Engineer: The target is a peptidoglycan binding-like domain-containing protein from Streptomyces.

Target sequence: MNIRKPLARLGFVTASVTLAVTAWAAPAQAHPWASWIGYGQPNDSHGVVCFQDLFNDLWWKTGYHPIAEDRIFGPDTDGAIRAFQQWKGLRPDGIVGPATGTALLDETRDNWQGCDYYIPSY

Starting nanobody, with both chains numbered sequentially: QWQLVESGGGLVQAGGSLRLSCTASGFTSIFLVMGWYRQTAGNEREWVAFILLNGRTYYADSVKGRFTISRDNAKNTVYLQMNSLKPEDTAVYYCAAYGDNDDGRRHWGQGTPVTVSS

A model of the two together, with the target as the first chain:
């Protein structure tokens, strides 16, 4: 949302009135169309390695084990997704869509390193 | 100020043994997870073994039965006893540690090279 254009055409008249939208919180970057991860999903390699890296910050909480950060979706990454989902009380379907992605980003928010762009989220 | 320092790497013949150590210095005592990754040239790091504060251990399938991880919490030190070494164990071994008393990140050592010759 950008309100700077009116200044060129409106002159003075309402510059102070149009400031109402400048104070919202930093945008929560919803990316529900980022590549989904799982069997039968697009499995973009940036999304896959982002899941693997973020999972490896918290694997021990899930009861699973660390996984390779190899950009390749396979059985170990499927197992990690399911273990994460179960730990978070999500349906353990092995699919990182917006529900799982949002939960992952919430658990790792200080360590995203740009992965919020590649992980589906609300 | 804070660092993980590995030692014990080197050159060894196949079938031999090495013991790696990693000491956390400058920390105030609480890593819930300590362990090891390894990396060969041109490849991603892969996990090797981890030990939790409560003593529970995890091993990659490629090292089960040959490697043993342990920790001395009083010294903030983790050990990796590597027996029956194979040429495919050749890598740079990185200590890793993380837990609730830091920013939630994995902390890494500088790496210690291990070469297993045939």
């Amino acid at each position: 949302m950008n309100i700077r254009k009116p200044l060129a055409r409106l002159g003075f008249v309402t510059a102070s009135v149009t400031l109402a939208v400048t104070a919202w919180a930093a945008p929560a970057q919803a990316h529900p169309w980022a590549s989904w991860i799982g069997y039968g999903q697009p499995n973009d390699s940036h999304g896959v390695v982002c899941f693997q890296d973020l999972f490896n910050d918290l694997w021990w909480k899930t009861g699973y084990h660390p996984i390779a950060e190899d950009r390749i979706f396979g059985p170990d990454t499927d197992g990690a997704i399911r273990a994460f989902q179960q730990w978070k009380g999500l349906r353990p379907d092995g699919i990182v869509g917006p529900a799982t992605g949002t939960a992952l980003l919430d658990e790792t928010r200080d360590n995203w390193q740009g992965c919020d762009y590649y992980i589906p989220s609300y | 100020q804070w660092q993980l320092v590995e030692s014990g790497g080197g050159l060894v013949q196949a079938g031999g043994s090495l013991r790696l150590s990693c000491t956390a210095s400058g920390f105030t005592s609480i890593f819930l997870v300590m362990g090891w990754y390894r990396q060969t040239a041109g490849n991603e790091r892969e996990w090797v073994a981890f030990i939790l504060l409560n003593g529970r251990t995890y091993y990659a399938d490629s090292v089960k039965g040959r490697f043993t991880i342990s920790r001395d919490n009083a010294k903030n030190t983790v050990y990796l006893q590597m027996n029956s070494l194979k040429p495919e164990d050749t890598a740079v071994y990185y200590c890793a540690a993380y837990g609730d008393n830091d920013d939630g990140r994995r902390h890494w050592g500088q790496g210690t090279p291990v070469t297993v010759s045939s």

Analyst: Every structure and outcome here is a model's prediction, untested by experiment.

Engineer: The first trial changes the binder's CDR3: D to E at position 100 and R to L at position 106. D100 has no steady contact, while R106 forms salt bridges with target D53, D57 and E69, hydrogen-bonds to the D53 backbone and rests against N56. In which direction does the pair push binding?

Analyst: Sharply downward, in the prediction, and no reliable pose emerges. Leucine cannot pair with that acidic cluster, a likely cause, though the two mutations aren't separated.

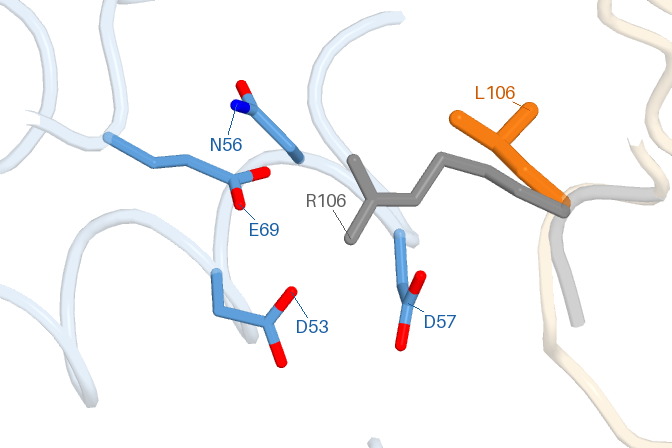
R to L at position 106, overlaid on the earlier pose, with the old side chain gray, the new one orange and target D53, N56, D57 and E69 blue. The close-ups each come from a single predicted structure, whose polar contacts are dashed; only those that persist from model to model count as bonds in the text.

Engineer: Binder R105 lies against target N111 and hydrogen-bonds to it. How does R to Q at position 105 stack up against the baseline?

Analyst: Roughly level on predicted binding, so the baseline stays. The binder sits differently and glutamine finds no lasting partner, which suggests the arginine's contact is dispensable.

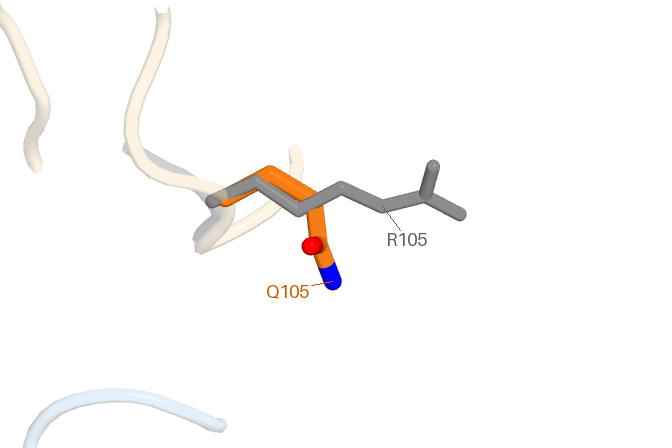
R to Q at position 105, with the old binder overlaid on the new pose.

Engineer: What does R to Y at position 106, replacing the arginine at the target's acidic cluster, do to the strength of the complex?

Analyst: It's predicted to weaken it greatly, and the binder can't be placed with confidence. This mutation stands alone, so R106 itself matters, probably for a positive charge that tyrosine lacks.

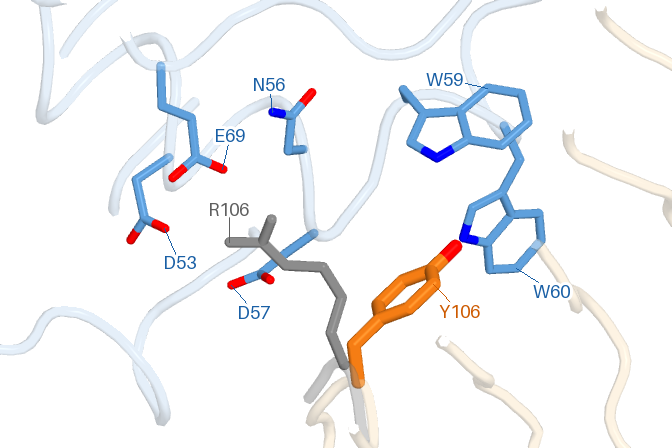
R to Y at position 106, overlaid on the earlier pose, with target D53, N56, D57 and E69.

Engineer: Binder Y98 hydrogen-bonds to target W59 and the N56 backbone, and leans on W60. The backbone of binder G104 bonds to target N111. Tell me what Y to H at position 98 with G to S at position 104 does to affinity.

Analyst: Computed affinity is about unchanged, and neither is kept. H98 meets target D57 and W60 and bonds to the D57 backbone, while S104 only grazes target D57, E107 and T108. Histidine's ring may partly stand in for tyrosine's, or the mutations may offset each other.

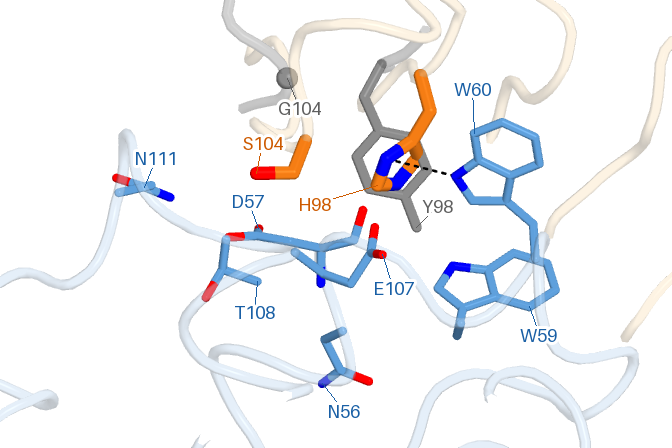
Y to H at position 98 and G to S at position 104, with target N56, D57, W59, W60, E107, T108 and N111.

Engineer: In CDR2, Y58 rests on target W59. Which way does Y to G at position 58 push binding?

Analyst: Steeply downward, the model predicts, with no dependable pose. Glycine removes the ring that covers the tryptophan and may also loosen the backbone.

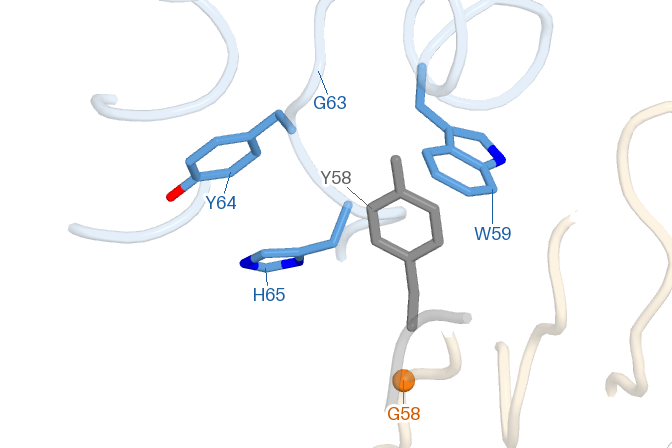
Y to G at position 58, with target W59, G63, Y64 and H65.

Engineer: Binder V33 in CDR1 touches target W59 and W60, and R105 bonds to target N111. How does V to W at position 33 plus R to T at position 105 compare with the baseline?

Analyst: Far behind on predicted binding, without a convincing placement. Since position 105 tolerates glutamine, I suspect the bulky new ring crowds the target's tryptophans, but threonine could contribute.

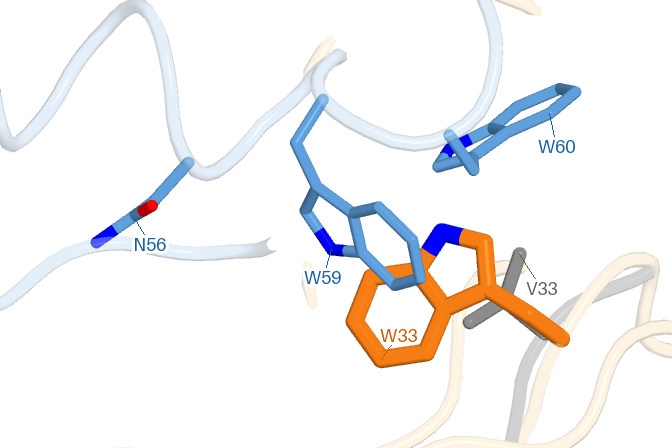
V to W at position 33, overlaid on the earlier pose, with target N56, W59 and W60.

Engineer: Binder L32 and Y98 both lie against target W60. What do L to P at position 32 and Y to R at position 98 do to the complex?

Analyst: They weaken the modelled complex severely and leave its arrangement uncertain. Proline may distort CDR1, and arginine gives up an aromatic ring. Either could be responsible.

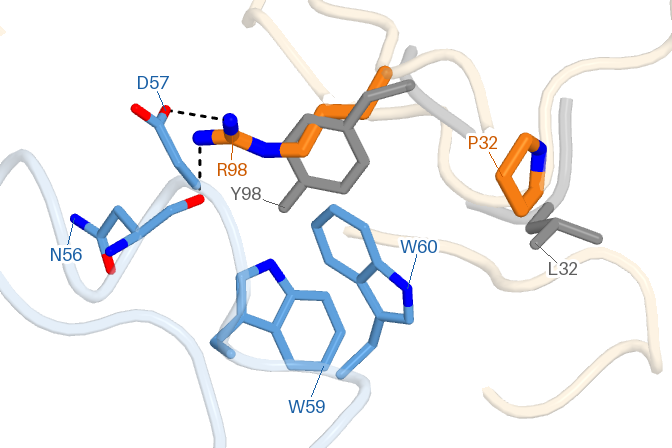
L to P at position 32 and Y to R at position 98, with target N56, D57, W59 and W60.

Engineer: L52 in CDR2 only brushes target W59 and W60. Tell me what L to S at position 52 does to affinity.

Analyst: It lowers the expected affinity. The pose shifts and serine holds no steady contact. Even light hydrophobic cover beside those tryptophans seems useful.

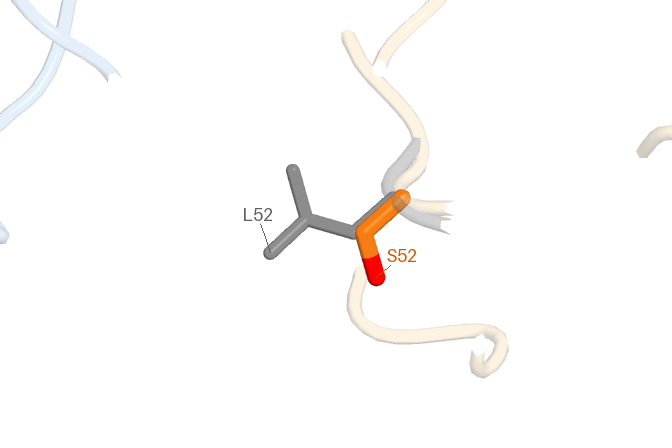
L to S at position 52, with the old binder overlaid on the new pose.

Engineer: Binder V33 sits against the target's tryptophan pair, and R56 in CDR2 just reaches target G63. In which direction do V to I at position 33 and R to K at position 56 push binding?

Analyst: Far downward in the prediction, with no trustworthy pose, although both are conservative. Position 33 may have no room for anything larger than valine, but neither mutation there is tested alone.

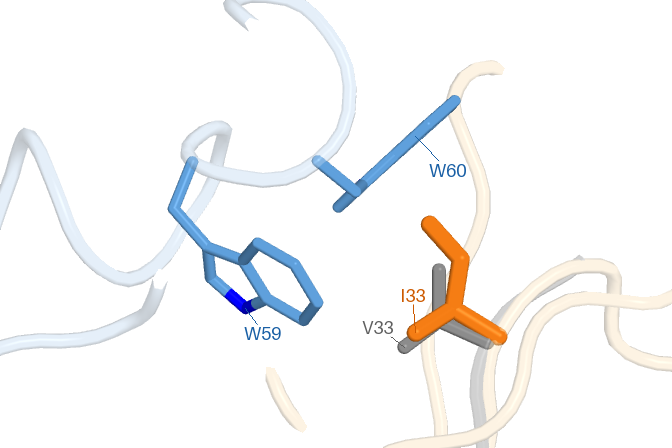
V to I at position 33, overlaid on the earlier pose, with target W59 and W60.

Engineer: Binder F50 presses against target W59 and P66. How does F to D at position 50, with R to A at the lightly engaged position 56, stack up against the baseline?

Analyst: Far behind it in computed binding, and the placement is unreliable. A charged aspartate is probably a poor match for those nonpolar rings, though the alanine's share is unknown.

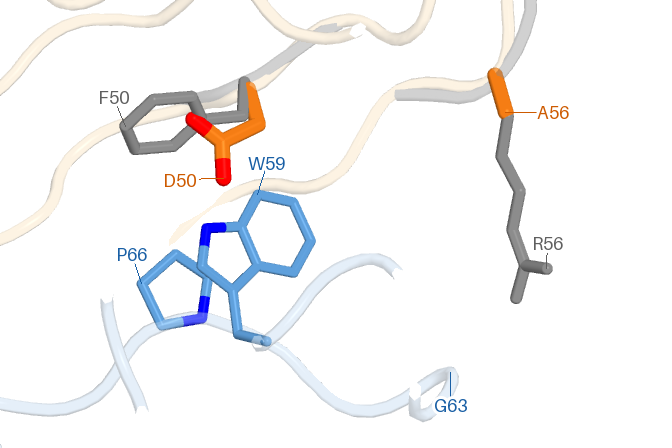
F to D at position 50 and R to A at position 56, overlaid on the earlier pose, with target W59, G63 and P66.

Engineer: Binder F50 and Y58 both contact target W59. What do F to L at position 50 and Y to D at position 58 do to the strength of the complex?

Analyst: The prediction is a much weaker complex with no settled pose. Removing both rings plausibly leaves that tryptophan poorly covered. The starting design remains the baseline.

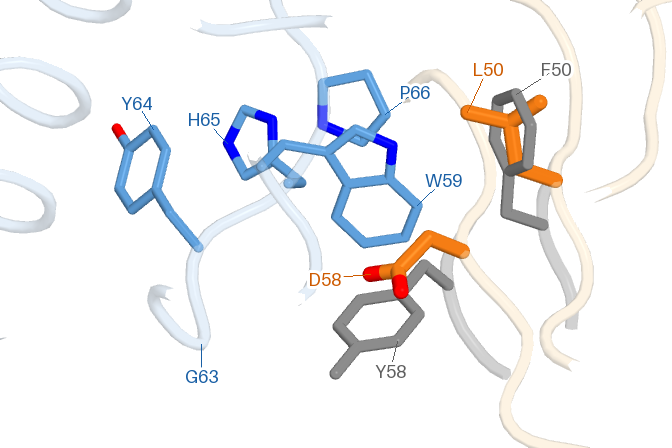
F to L at position 50 and Y to D at position 58, with target W59, G63, Y64, H65 and P66.

Engineer: Binder G104 offers only its backbone bond to target N111. Tell me what G to N at position 104 does to affinity.

Analyst: It raises predicted affinity, and this variant becomes the baseline. Asparagine trades that contact for hydrogen bonds to target K61 and the E107 backbone. Its amide can both donate and accept, and apparently reaches partners that glycine and serine cannot hold.

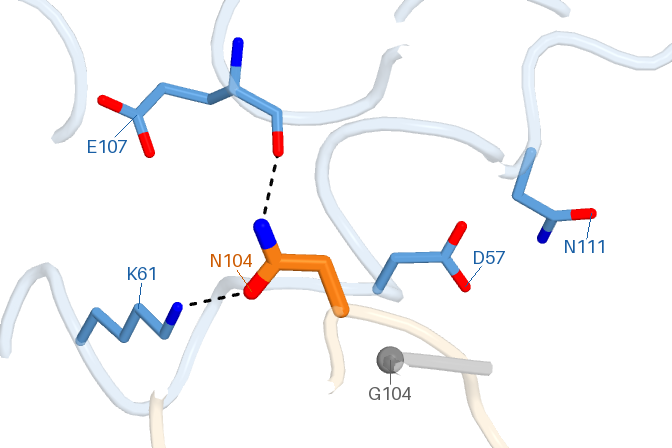
G to N at position 104, with target D57, K61, E107 and N111.

Engineer: G99 in CDR3 has no stable contact with the target. Which way does G to L at position 99 push binding?

Analyst: Upward, as modelled, so it joins the baseline. Leucine makes no steady contact either, but binder N104 now meets target L58 and bonds to the E107 side chain, while binder W47 loses target H65. Replacing a flexible glycine may steady the loop in a useful shape.

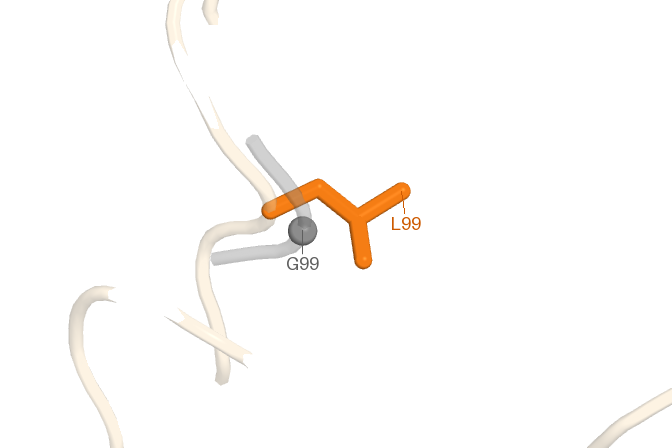
G to L at position 99, with no target residue near enough to show.

Engineer: Binder Y98 now lies against target D57 and W60, still bonding to W59 and the N56 backbone. How does Y to N at position 98 fare against the baseline?

Analyst: Far behind on predicted binding. Asparagine touches target W60 and bonds to the D57 backbone, but both of tyrosine's hydrogen bonds go. Binder N104 also loses its bond to the side chain of target E107, though binder W47 regains target H65. The site seems to need a ring to fill it.

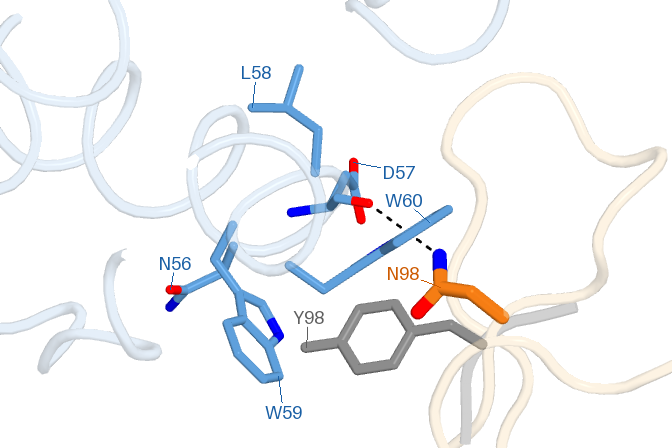
Y to N at position 98, with target N56, D57, L58, W59 and W60.

Engineer: Starting from that same tyrosine and its contacts, what does Y to R at position 98 alone do to the complex?

Analyst: It's expected to weaken it greatly, and no credible pose results. Nearby target D57 doesn't make a positive charge welcome here. Only the histidine variant holds level, which fits a preference for an aromatic ring.

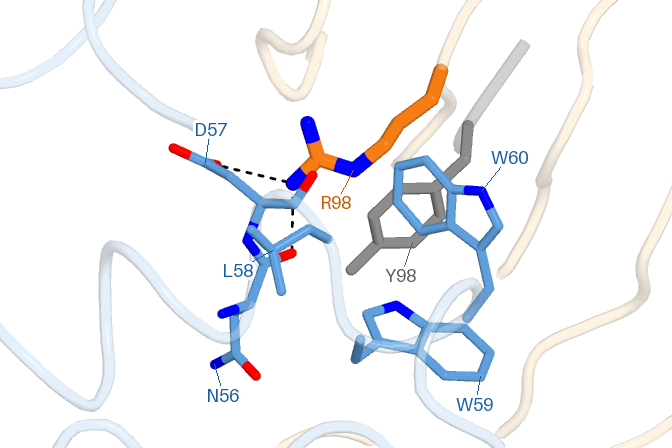
Y to R at position 98, with target N56, D57, L58, W59 and W60.

Engineer: Binder R56 has no lasting contact in this baseline. Tell me what R to I at position 56 does to affinity.

Analyst: It leaves computed affinity essentially unchanged, and the baseline stays. Isoleucine doesn't engage the target either, which probably explains the tolerance.

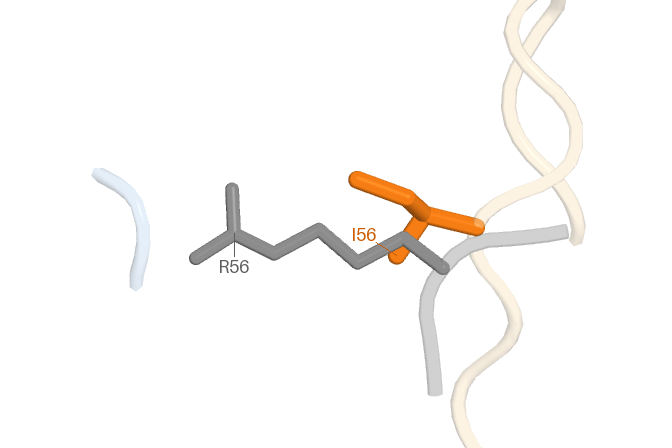
R to I at position 56, with no target residue near enough to show.

Engineer: Binder D100 grazes target W60, and R106 still bridges target D53, D57 and E69. In which direction do D to M at position 100 and R to N at position 106 push binding?

Analyst: Strongly downward, by prediction, with the pose in doubt. Methionine's part isn't isolated, but every variant lacking R106 falls heavily, consistent with a need for its salt bridges.

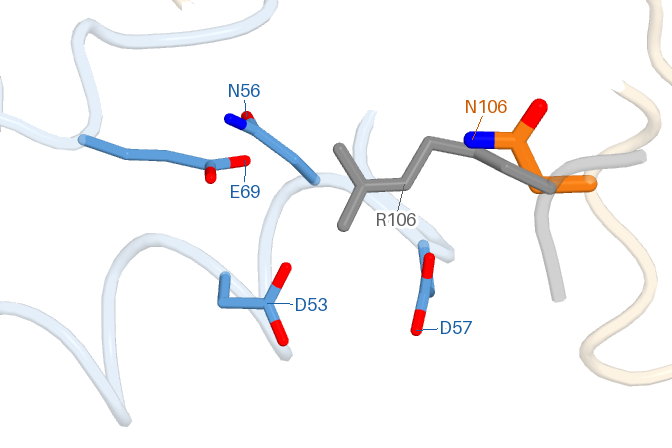
R to N at position 106, with target D53, N56, D57 and E69.

Engineer: Binder L32 rests on target W60, while R56 has no steady partner. How does L to A at position 32 with R to I at position 56 stack up?

Analyst: Ahead of the baseline on predicted binding, so both are carried forward. A32 still touches target W60, and I56 stays unengaged. Binder L52 and Y98 gain packing against target W59, as does binder D100 against target W60. Since isoleucine alone makes little difference, alanine is the likelier cause, perhaps because a smaller side chain lets its neighbors settle closer.

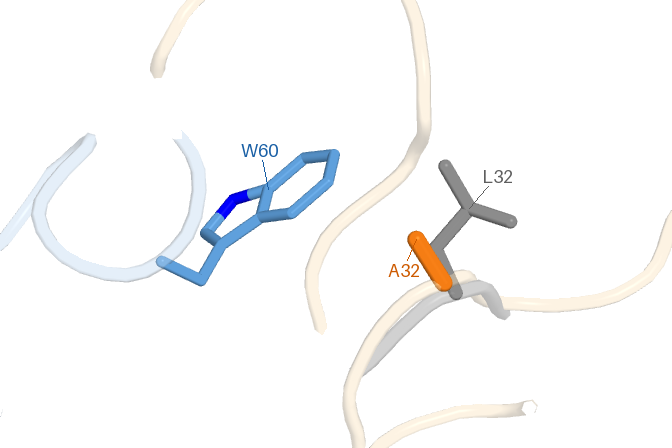
L to A at position 32, with target W60.

Engineer: D102 in CDR3 skims target E107. What does D to G at position 102 do to the strength of the complex?

Analyst: Nothing notable in the prediction, so it isn't kept. Glycine just brushes target K61, and binder N101 loses its backbone bond to that lysine. This part of the loop appears to contribute little.

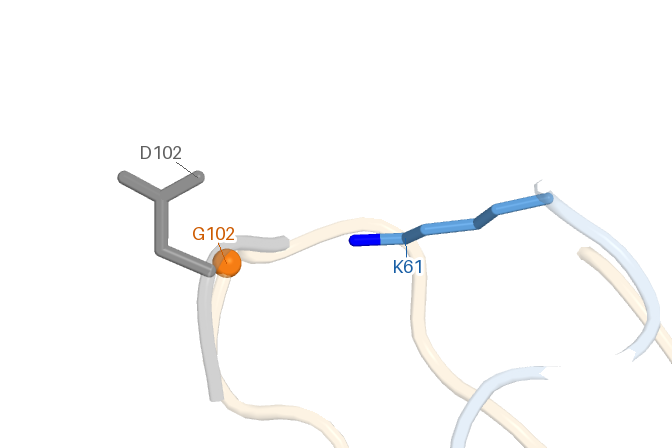
D to G at position 102, with target K61.

Engineer: Which design ranks best overall?

Analyst: The one combining L to A at position 32, R to I at position 56, G to L at position 99 and G to N at position 104. Its predicted binding is far better than the start's, and its interface is modelled with confidence.

Its sequence: QWQLVESGGGLVQAGGSLRLSCTASGFTSIFAVMGWYRQTAGNEREWVAFILLNGITYYADSVKGRFTISRDNAKNTVYLQMNSLKPEDTAVYYCAAYLDNDDNRRHWGQGTPVTVSS

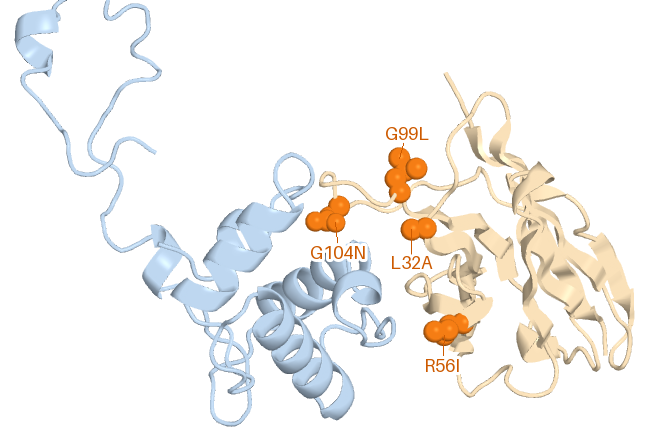
The whole final complex, with the target pale blue, the binder pale orange and side chains that differ from the start as orange spheres.

Engineer: What does this target want from a binder?

Analyst: The predictions favor close, largely nonpolar cover for W59 and W60 on the target's helix. That means aromatic rings at binder positions 58 and 98 and leucine at 52. Phenylalanine at 50, valine at 33 and a small alanine at 32 also look preferred, though that evidence comes from paired mutations. Beside this patch, the target's acidic D53, D57 and E69 call for arginine at binder position 106.

They also favor asparagine at binder position 104, bonding to target K61 and E107, and leucine at 99, which probably supports the loop. In the framework, W47 meets target P66 and I67, and E44 pairs with target R71, but neither is varied. Binder positions 56, 102 and 105 each tolerate at least one replacement. On these predictions, avoid removing the charge at 106, stripping rings or hydrophobic cover from around the target's tryptophans and, more tentatively, adding bulk at 33.